The target was a DUF559 domain-containing protein from Alphaproteobacteria, or possibly one domain of it: MPRSPDTSRARRLRQTANAPEAAAWQALRTLRTHGFPVRRQHPIAGYVVDFAIPKAWLVIEIDGGIHDSPEARSADARRQSEIEQRGWHFLRVDTQTALSADHLLAIVTEHLGL

The starting design was this 86-residue minibinder: MSDEELFEKFLRNMREFKRTEPGRRLHRELRRKVKAGEMSASDAAMLMFRVANASPMSEEEAERLMEEFVRERERFLREIERVLLE

Folding the sequences together gives this model.
């Protein structure tokens, strides 16, 4: 079985590339102790969302600003509409907000009645 | 408890939340936004319903109500909008 520094380096590079998502998870997971379990990479309506808080019907997605084409933007809008039609509320946060635990939690808790 | 009774429980909870200090502040803000055309009545009512009920609602109750919303969307929205606009 191969065990190499390349595997560890690849994992670290992936973690760095997903820093906003990892930071958001670290902040959002603390909501469990307030009665709000958070689900990561959660399936809804055939899609996968970054985070979900089922008790509050809340989806949180990090908007990396990578939708460069009209086709990609239209597909994302249709995806969001389909998820919202099932009762979920979409909360999009930019990467700067995702990297700031205090800011992210302030925004999210406005939807939780905390 | 039946799905109808469950919905009525959390509709009552939404009404009670409106009478609390944080509920009055949110209600006033949402009513202003709806009147100004900045937010739909449905979106405002859903926000207030979620804020009022997210803490006391169990995950199982939330799932049941979401299924009811999908099944009876127009009635669900009409009822929570009525509470928002009262």
């Amino acid at each position: 079985m191969p065990r190499s520094p390349d595997t560890s380096r690849a994992r670290r590079l992936r973690q760095t590339a997903n820093a906003p998502e990892a930071a958001a998870w670290q902040a959002l997971r603390t909501l469990r102790t307030h009665g709000f379990p958070v689900r990561r990479q959660h399936p809804i309506a055939g899609y996968v969302v970054d985070f979900a808080i089922p008790k509050a019907w809340l989806v949180i997605e990090i908007d990396g600003g990578i939708h460069d084409s009209p086709e990609a933007r239209s597909a994302d809008a249709r995806r969001q509409s389909e998820i919202e039609q099932r009762g979920w509320h979409f909360l999009r946060v930019d990467t700067q907000t995702a990297l700031s635990a205090d800011h992210l939690l302030a925004i999210v808790t406005e939807h939780l009645g905390l | 408890m039946s799905d109808e009774e469950l919905f009525e429980k959390f509709l009552r909870n939404m009404r009670e939340f409106k009478r609390t200090e944080p509920g009055r502040r949110l209600h006033r803000e949402l009513r202003r936004k709806v009147k100004a055309g900045e937010m739909s009545a449905s979106d405002a009512a859903m926000l207030m319903f979620r804020v009022a009920n997210a803490s006391p609602m169990s995950e199982e109750e939330a799932e049941r109500l979401m299924e009811e919303f999908v099944r009876e969307r127009e009635r669900f929205l009409r009822e929570i909008e009525r509470v928002l606009l009262e």

Every structure and binding effect we will discuss was inferred by computation, and none was observed in an experiment.

Let us begin with the site. On the target, W57 and H89 lay in strands. Around them were the helical stretches P54 to A56, E84 to R86 and E110 to L112, and loop residues including F36, R39, G87 and W88. The binder met this surface with its third, fourth and fifth helices and the loop between the third and fourth. Both chains have residues of interest in the fifties, so keep an ear out for whose is whose. Changes always refer to the binder.

## Round 1: A54F

The predicted affinity of A54F fell far below that of the parent sequence, our name for the best design at any given point. The binder's A54, in helix 3, had nestled against the target's F36, A56 and L112. With phenylalanine there, no reliable complex emerged. A methyl group fits where a benzyl group cannot, so crowding was a likely cause. The starting design remained the parent.

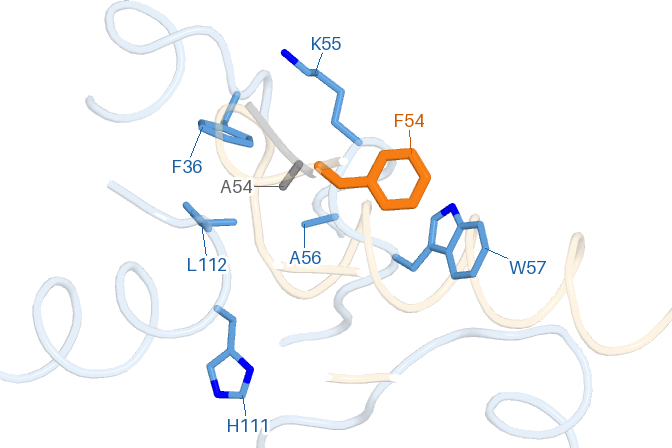
A54F is overlaid on the parent's pose near the target's F36, A56 and L112, with the old side chain in gray, the new one in orange and target residues in blue. The close-ups each come from a single predicted structure, whose polar contacts are dashed; the text follows the consensus of the predictions, so the two can differ.

## Round 2: A62L/F76L

Introduced into the parent sequence, A62L/F76L produced a large loss in predicted binding. The binder's A62, in helix 4, had touched the target's K55 and made a backbone hydrogen bond to its W57, while F76 in helix 5 had leaned on the same tryptophan. The variant could not be placed with confidence. Leucine may have been too big at 62, too poor a substitute for a ring at 76, or both. Neither change was kept.

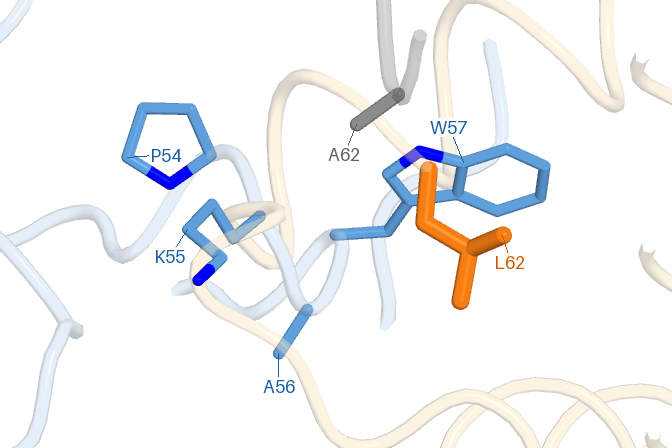
A62L is overlaid on the parent's pose beside the target's P54, K55, A56 and W57.

## Round 3: M46R

Given M46R, the binder was expected to bind far worse. Its M46, in helix 3, had rested on the target's W57, and the arginine variant yielded no trustworthy pose. Arginine can stack on tryptophan, but here it may have brought a charge into a spot better suited to a flexible, nonpolar side chain. Methionine stayed.

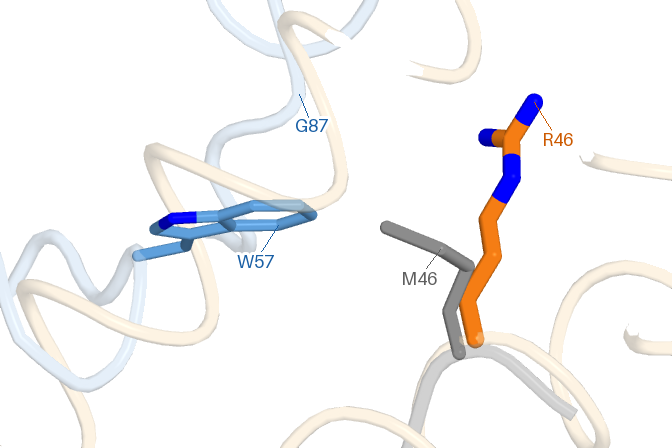
M46R is overlaid on the parent's pose near the target's W57 and G87.

## Round 4: M57W

When M57W was applied, the modelled hold on the target weakened sharply. The binder's M57 sat in the loop after helix 3, with a backbone hydrogen bond to the target's K55. Tryptophan could in principle make that bond too, but the variant's placement was uncertain. Perhaps the loop could not accommodate a bulky ring. The change was dropped.

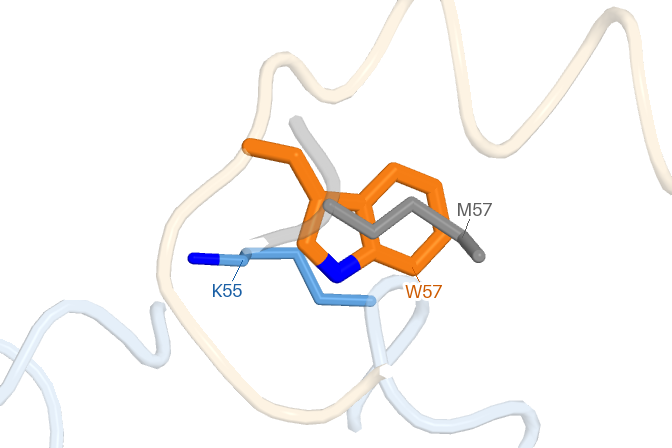
M57W is overlaid on the parent's pose next to the target's K55.

## Round 5: F49K/E59H

For F49K/E59H, computed affinity was greatly diminished against the parent sequence. The binder's F49, in helix 3, had only grazed the target's W57. Its E59, in helix 4, had formed a salt bridge with the target's R39 and lain against P54 and K55. No dependable pose was found. Histidine lacks the negative charge for that bridge, and lysine put a charge where a ring had been, so either could have done the harm. Both were discarded.

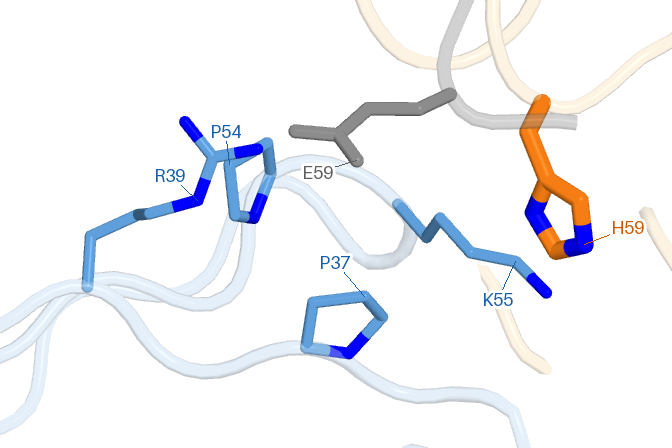
E59H is overlaid on the parent's pose among the target's P37, R39, P54 and K55.

## Round 6: F49I

On its own, F49I brought a steep drop in predicted binding. It left no convincing complex, although isoleucine is hydrophobic too. The faint touch between the binder's F49 and the target's W57 hardly explained so large an effect. The ring may have helped support the binder's own fold, and it was retained.

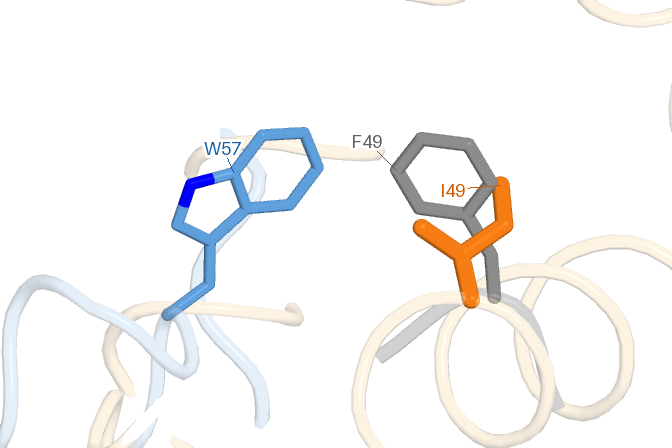
F49I is overlaid on the parent's pose near the target's W57.

## Round 7: M66K

With M66K, the binder was predicted to bind the target better. Its M66, in helix 4, had packed against the target's W57, G87 and W88. Lysine gave up G87, kept both tryptophans and added a hydrogen bond to the backbone of the target's P54. This suggests a good match of chemistry: a hydrocarbon stem to lie along the rings, and an amino tip to donate to a carbonyl.

The neighbours adjusted as well. The binder's F49 and M57 now packed on the target's W57, while its A62 lost the packing on K55 and the backbone bond to W57. The M66K variant became the parent sequence.

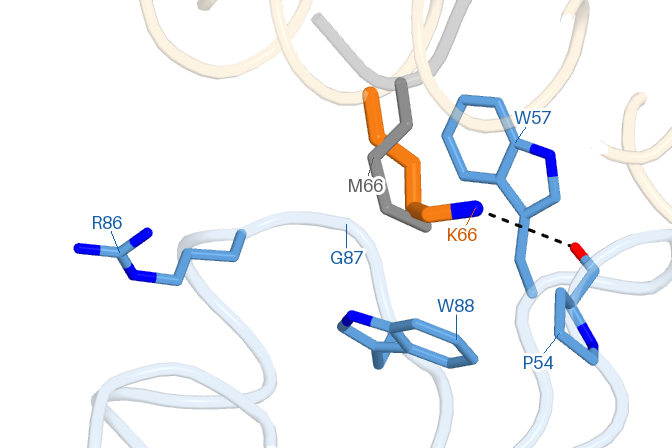
M66K is shown with the target's P54, W57, R86, G87 and W88.

## Round 8: M46V/F69L

Once M46V/F69L was applied, the computed association weakened greatly. The binder's V46 still touched the target's W57, as methionine had. In helix 4, however, F69 had covered the target's Q85, R86 and G87, and leucine left that stretch for W57.

Elsewhere, the binder's K66 lost its bond to the target's P54, and M57 came off the target's W57. Some starting contacts returned, from the binder's M57 and E59 to the target's K55 and from A62 to W57. The smaller side chains seem to have let the interface slip back, though we cannot say which was responsible. The parent was unchanged.

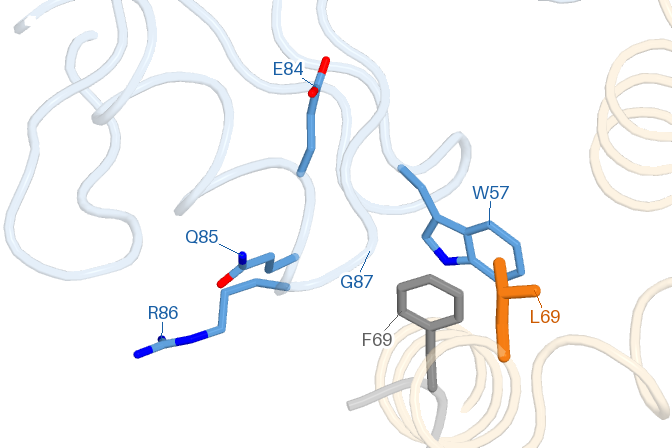
F69L is shown with the target's W57 and its stretch from E84 to G87.

## Round 9: A54E/F69Y

The verdict on A54E/F69Y was a predicted affinity far below the parent's. The variant had no credible pose. Glutamate would have brought bulk and charge to the target's nonpolar F36, A56 and L112, and tyrosine would have added a hydroxyl to the ring facing its Q85 to G87. The first fits the crowding suspected in round 1, but tyrosine was never tested alone. Neither went forward.

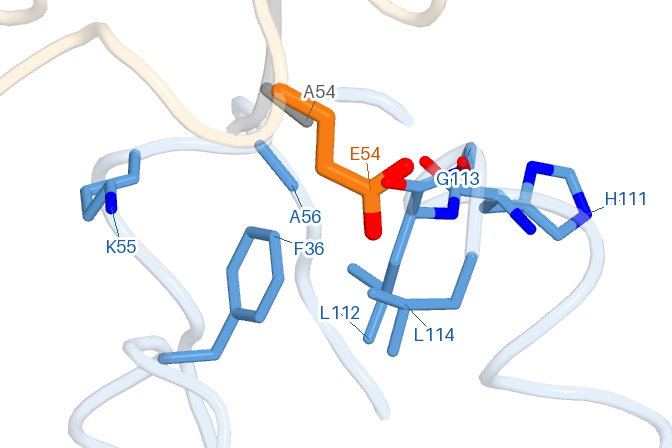
A54E is overlaid on the parent's pose near the target's F36, A56 and L112.

## Round 10: V51I

Placed in the parent sequence, V51I caused a large loss in modelled binding. The binder's V51, in helix 3, had packed on the target's H111, and the isoleucine variant could not be positioned reliably. That contact offered no clear reason why one extra carbon should cost so much. The parent kept its valine.

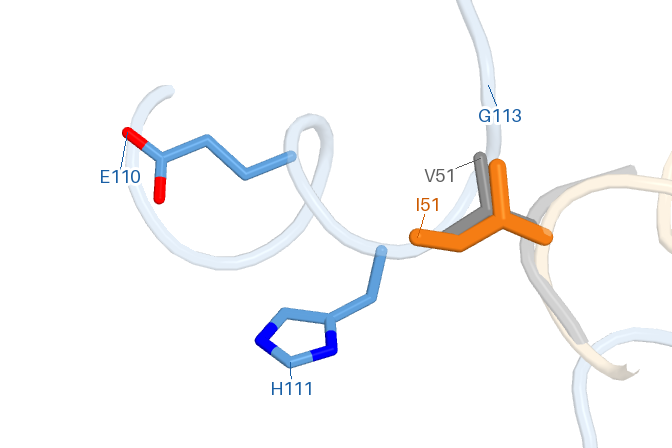
V51I is overlaid on the parent's pose near the target's E110, H111 and G113.

## Round 11: E59D

A binder carrying E59D was expected to bind much more weakly. Aspartate preserved the salt bridge to the target's R39, but lost the packing that the binder's E59 had made on the target's P54. Charge alone was apparently not enough, and glutamate's extra methylene may have let it reach both partners. Glutamate stayed.

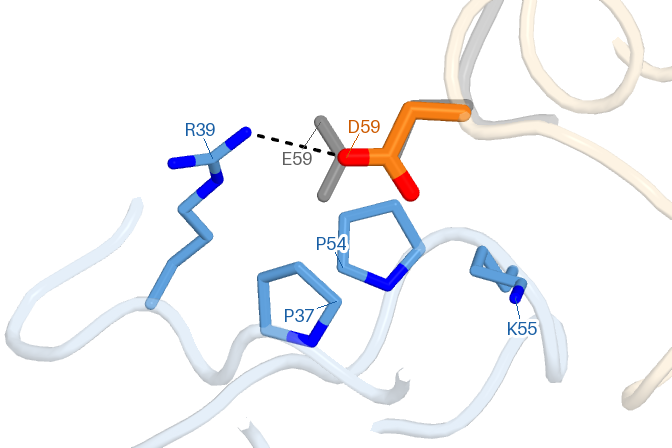
E59D is shown with the target's P37, R39, P54 and K55.

## Round 12: M57Y

With M57Y applied, the predicted grip on the target loosened severely. By now the binder's M57 lay against the target's W57, and with tyrosine no well-defined complex was obtained. Together with round 4, this suggested that the loop suits a slim, flexible side chain better than an aromatic one. The change was set aside.

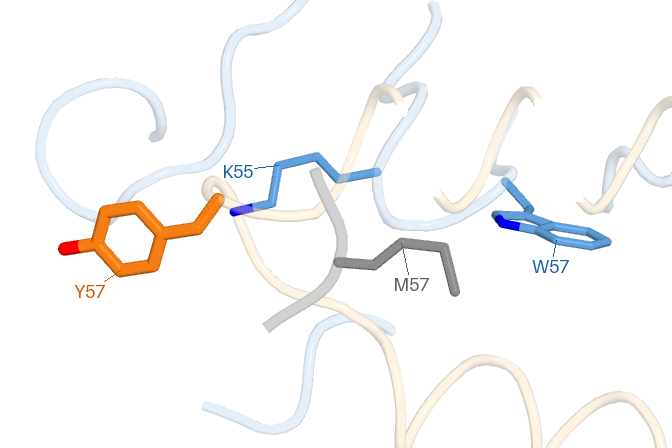
M57Y is overlaid on the parent's pose beside the target's K55 and W57.

## Round 13: A54F

Tried now alongside K66, A54F had a computed affinity far below that of the parent sequence. The binder's A54 still faced the target's F36, A56 and L112, and phenylalanine again left the pose unresolved. The lysine had presumably made no extra room here, and alanine remained.

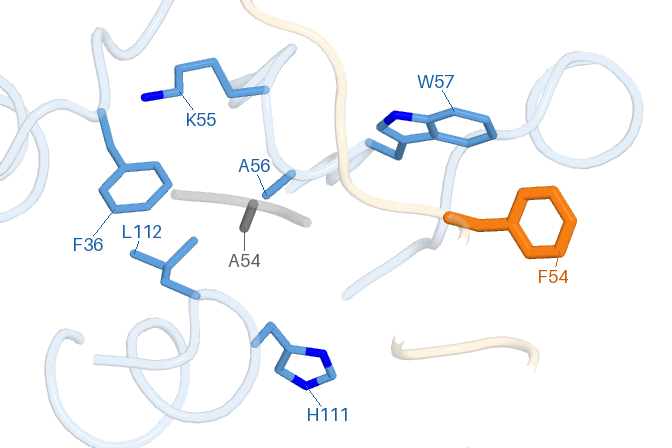
A54F is overlaid on the K66 parent's pose near the target's F36, A56 and L112.

## Round 14: E59P

Introducing E59P led to a heavy loss in predicted binding. The binder's E59 had bridged to the target's R39 and touched P54, whereas the proline variant had no secure placement. Proline cannot form a salt bridge, and it also constrains the backbone, here at the start of helix 4. Either could have mattered, and the change was not adopted.

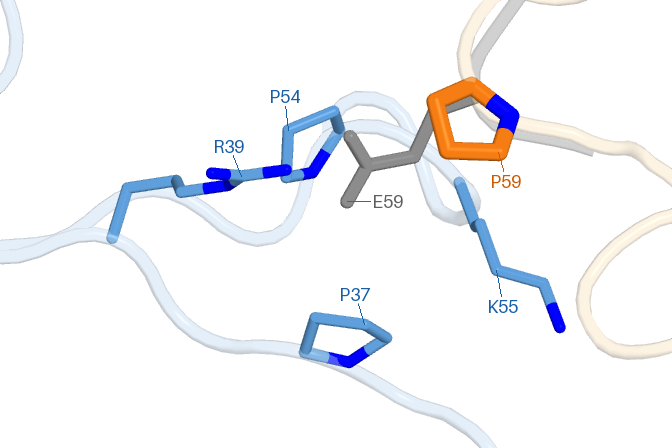
E59P is overlaid on the parent's pose among the target's P37, R39, P54 and K55.

## Round 15: E59I/A62V

Given E59I/A62V, the binder was predicted to bind far less well. Its I59 touched the target's K55 instead of R39 and P54. Its V62 packed on the target's K55 and W57, which alanine had only brushed. Meanwhile, the binder's V51 lost the target's H111, A54 lost L112, and S55 lost its backbone bond to K55. Losing the salt bridge or adding bulk at 62 may have tilted helix 3 away. The pair was rejected.

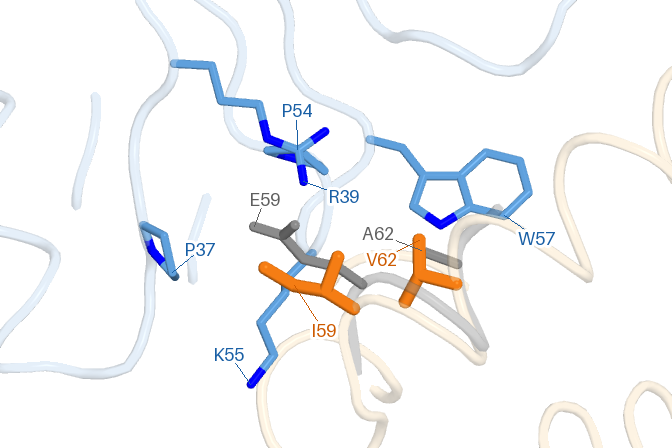
E59I/A62V is shown with the target's P37, R39, P54, K55 and W57.

## Round 16: V51I/K66R

When V51I/K66R was applied, the modelled interaction with the target strengthened. The binder's I51 packed on the target's H111, as valine had. Its R66, like lysine, bonded to the backbone of the target's P54 and lay against W57 and W88. The partners were the same, so they did not explain the gain.

Arginine's flat guanidinium group may suit tryptophan rings better than an amino group does. Recall that V51I alone had fared very poorly on this same parent, so arginine apparently made the difference when isoleucine was present. K66R was never tried alone, however, and isoleucine's contribution stayed unknown. Both changes entered the parent sequence.

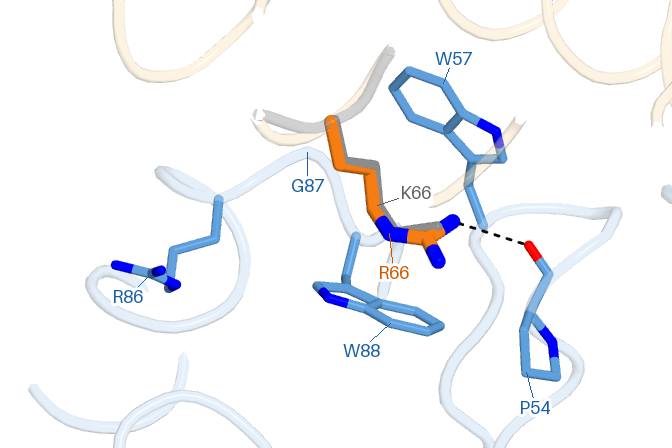
K66R is shown with the target's P54, W57, R86, G87 and W88.

## Round 17: F49M/R50Q

For F49M/R50Q, predicted affinity ended far below the parent's. In helix 3, the binder's F49 had packed on the target's W57, and R50 had spanned W57 and H89. The variant gave no pose we could trust. Losing the ring echoed round 6, and glutamine lacks arginine's reach and charge, but the two effects could not be separated. Neither was kept.

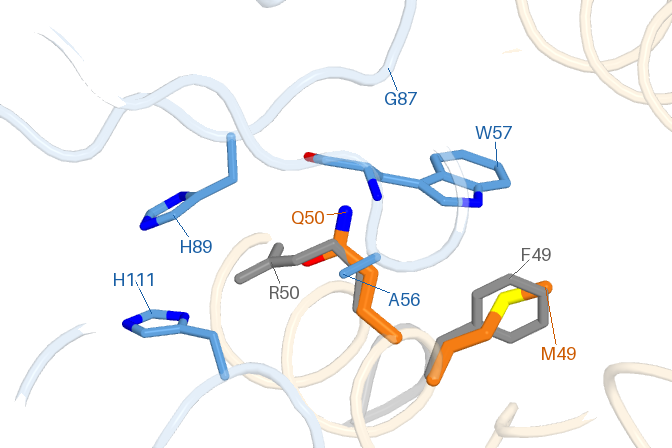
F49M/R50Q is overlaid on the parent's pose near the target's W57, H89 and H111.

## What the target wants

The best design came from round 16 and differed from the start by V51I/M66R. It was predicted to bind far better than the starting design, with a confidently modelled interface.

Its sequence was: MSDEELFEKFLRNMREFKRTEPGRRLHRELRRKVKAGEMSASDAAMLMFRIANASPMSEEEAERLREEFVRERERFLREIERVLLE

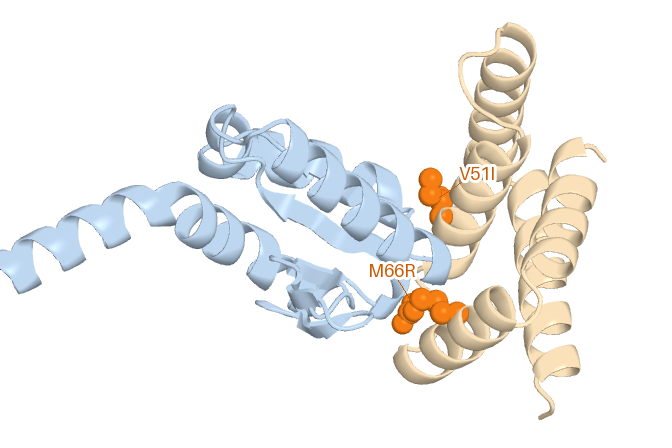
The whole final complex is shown with the target in pale blue, the binder in pale orange and the side chains that differ from the start as orange spheres.

So what should we take away? The predictions favor surrounding the target's W57 with the binder's M46, F49, R50, M57, L65 and F76. At binder position 66, they favor a long, basic side chain that lies along the target's W57 and W88 and donates a hydrogen bond to the backbone of P54.

Around that centre, they favor a small alanine at 54, facing the target's F36, A56 and L112, and glutamate at 59, reaching both R39 and P54. The binder's S55 made a backbone bond to the target's K55, and its F69, V70 and R73 covered Q85 to G87, although S55, L65, V70 and R73 were never varied. At 51, valine or isoleucine met the target's H111, with isoleucine favored only in company with R66.

The predictions argue against bulk at binder position 54, aromatic rings at 57, arginine at 46, giving up the ring at 49, and shortening or removing the acid at 59. Enlarging A62 or replacing R50, F69 or F76 also looked unfavorable, but those changes were only ever tried in pairs.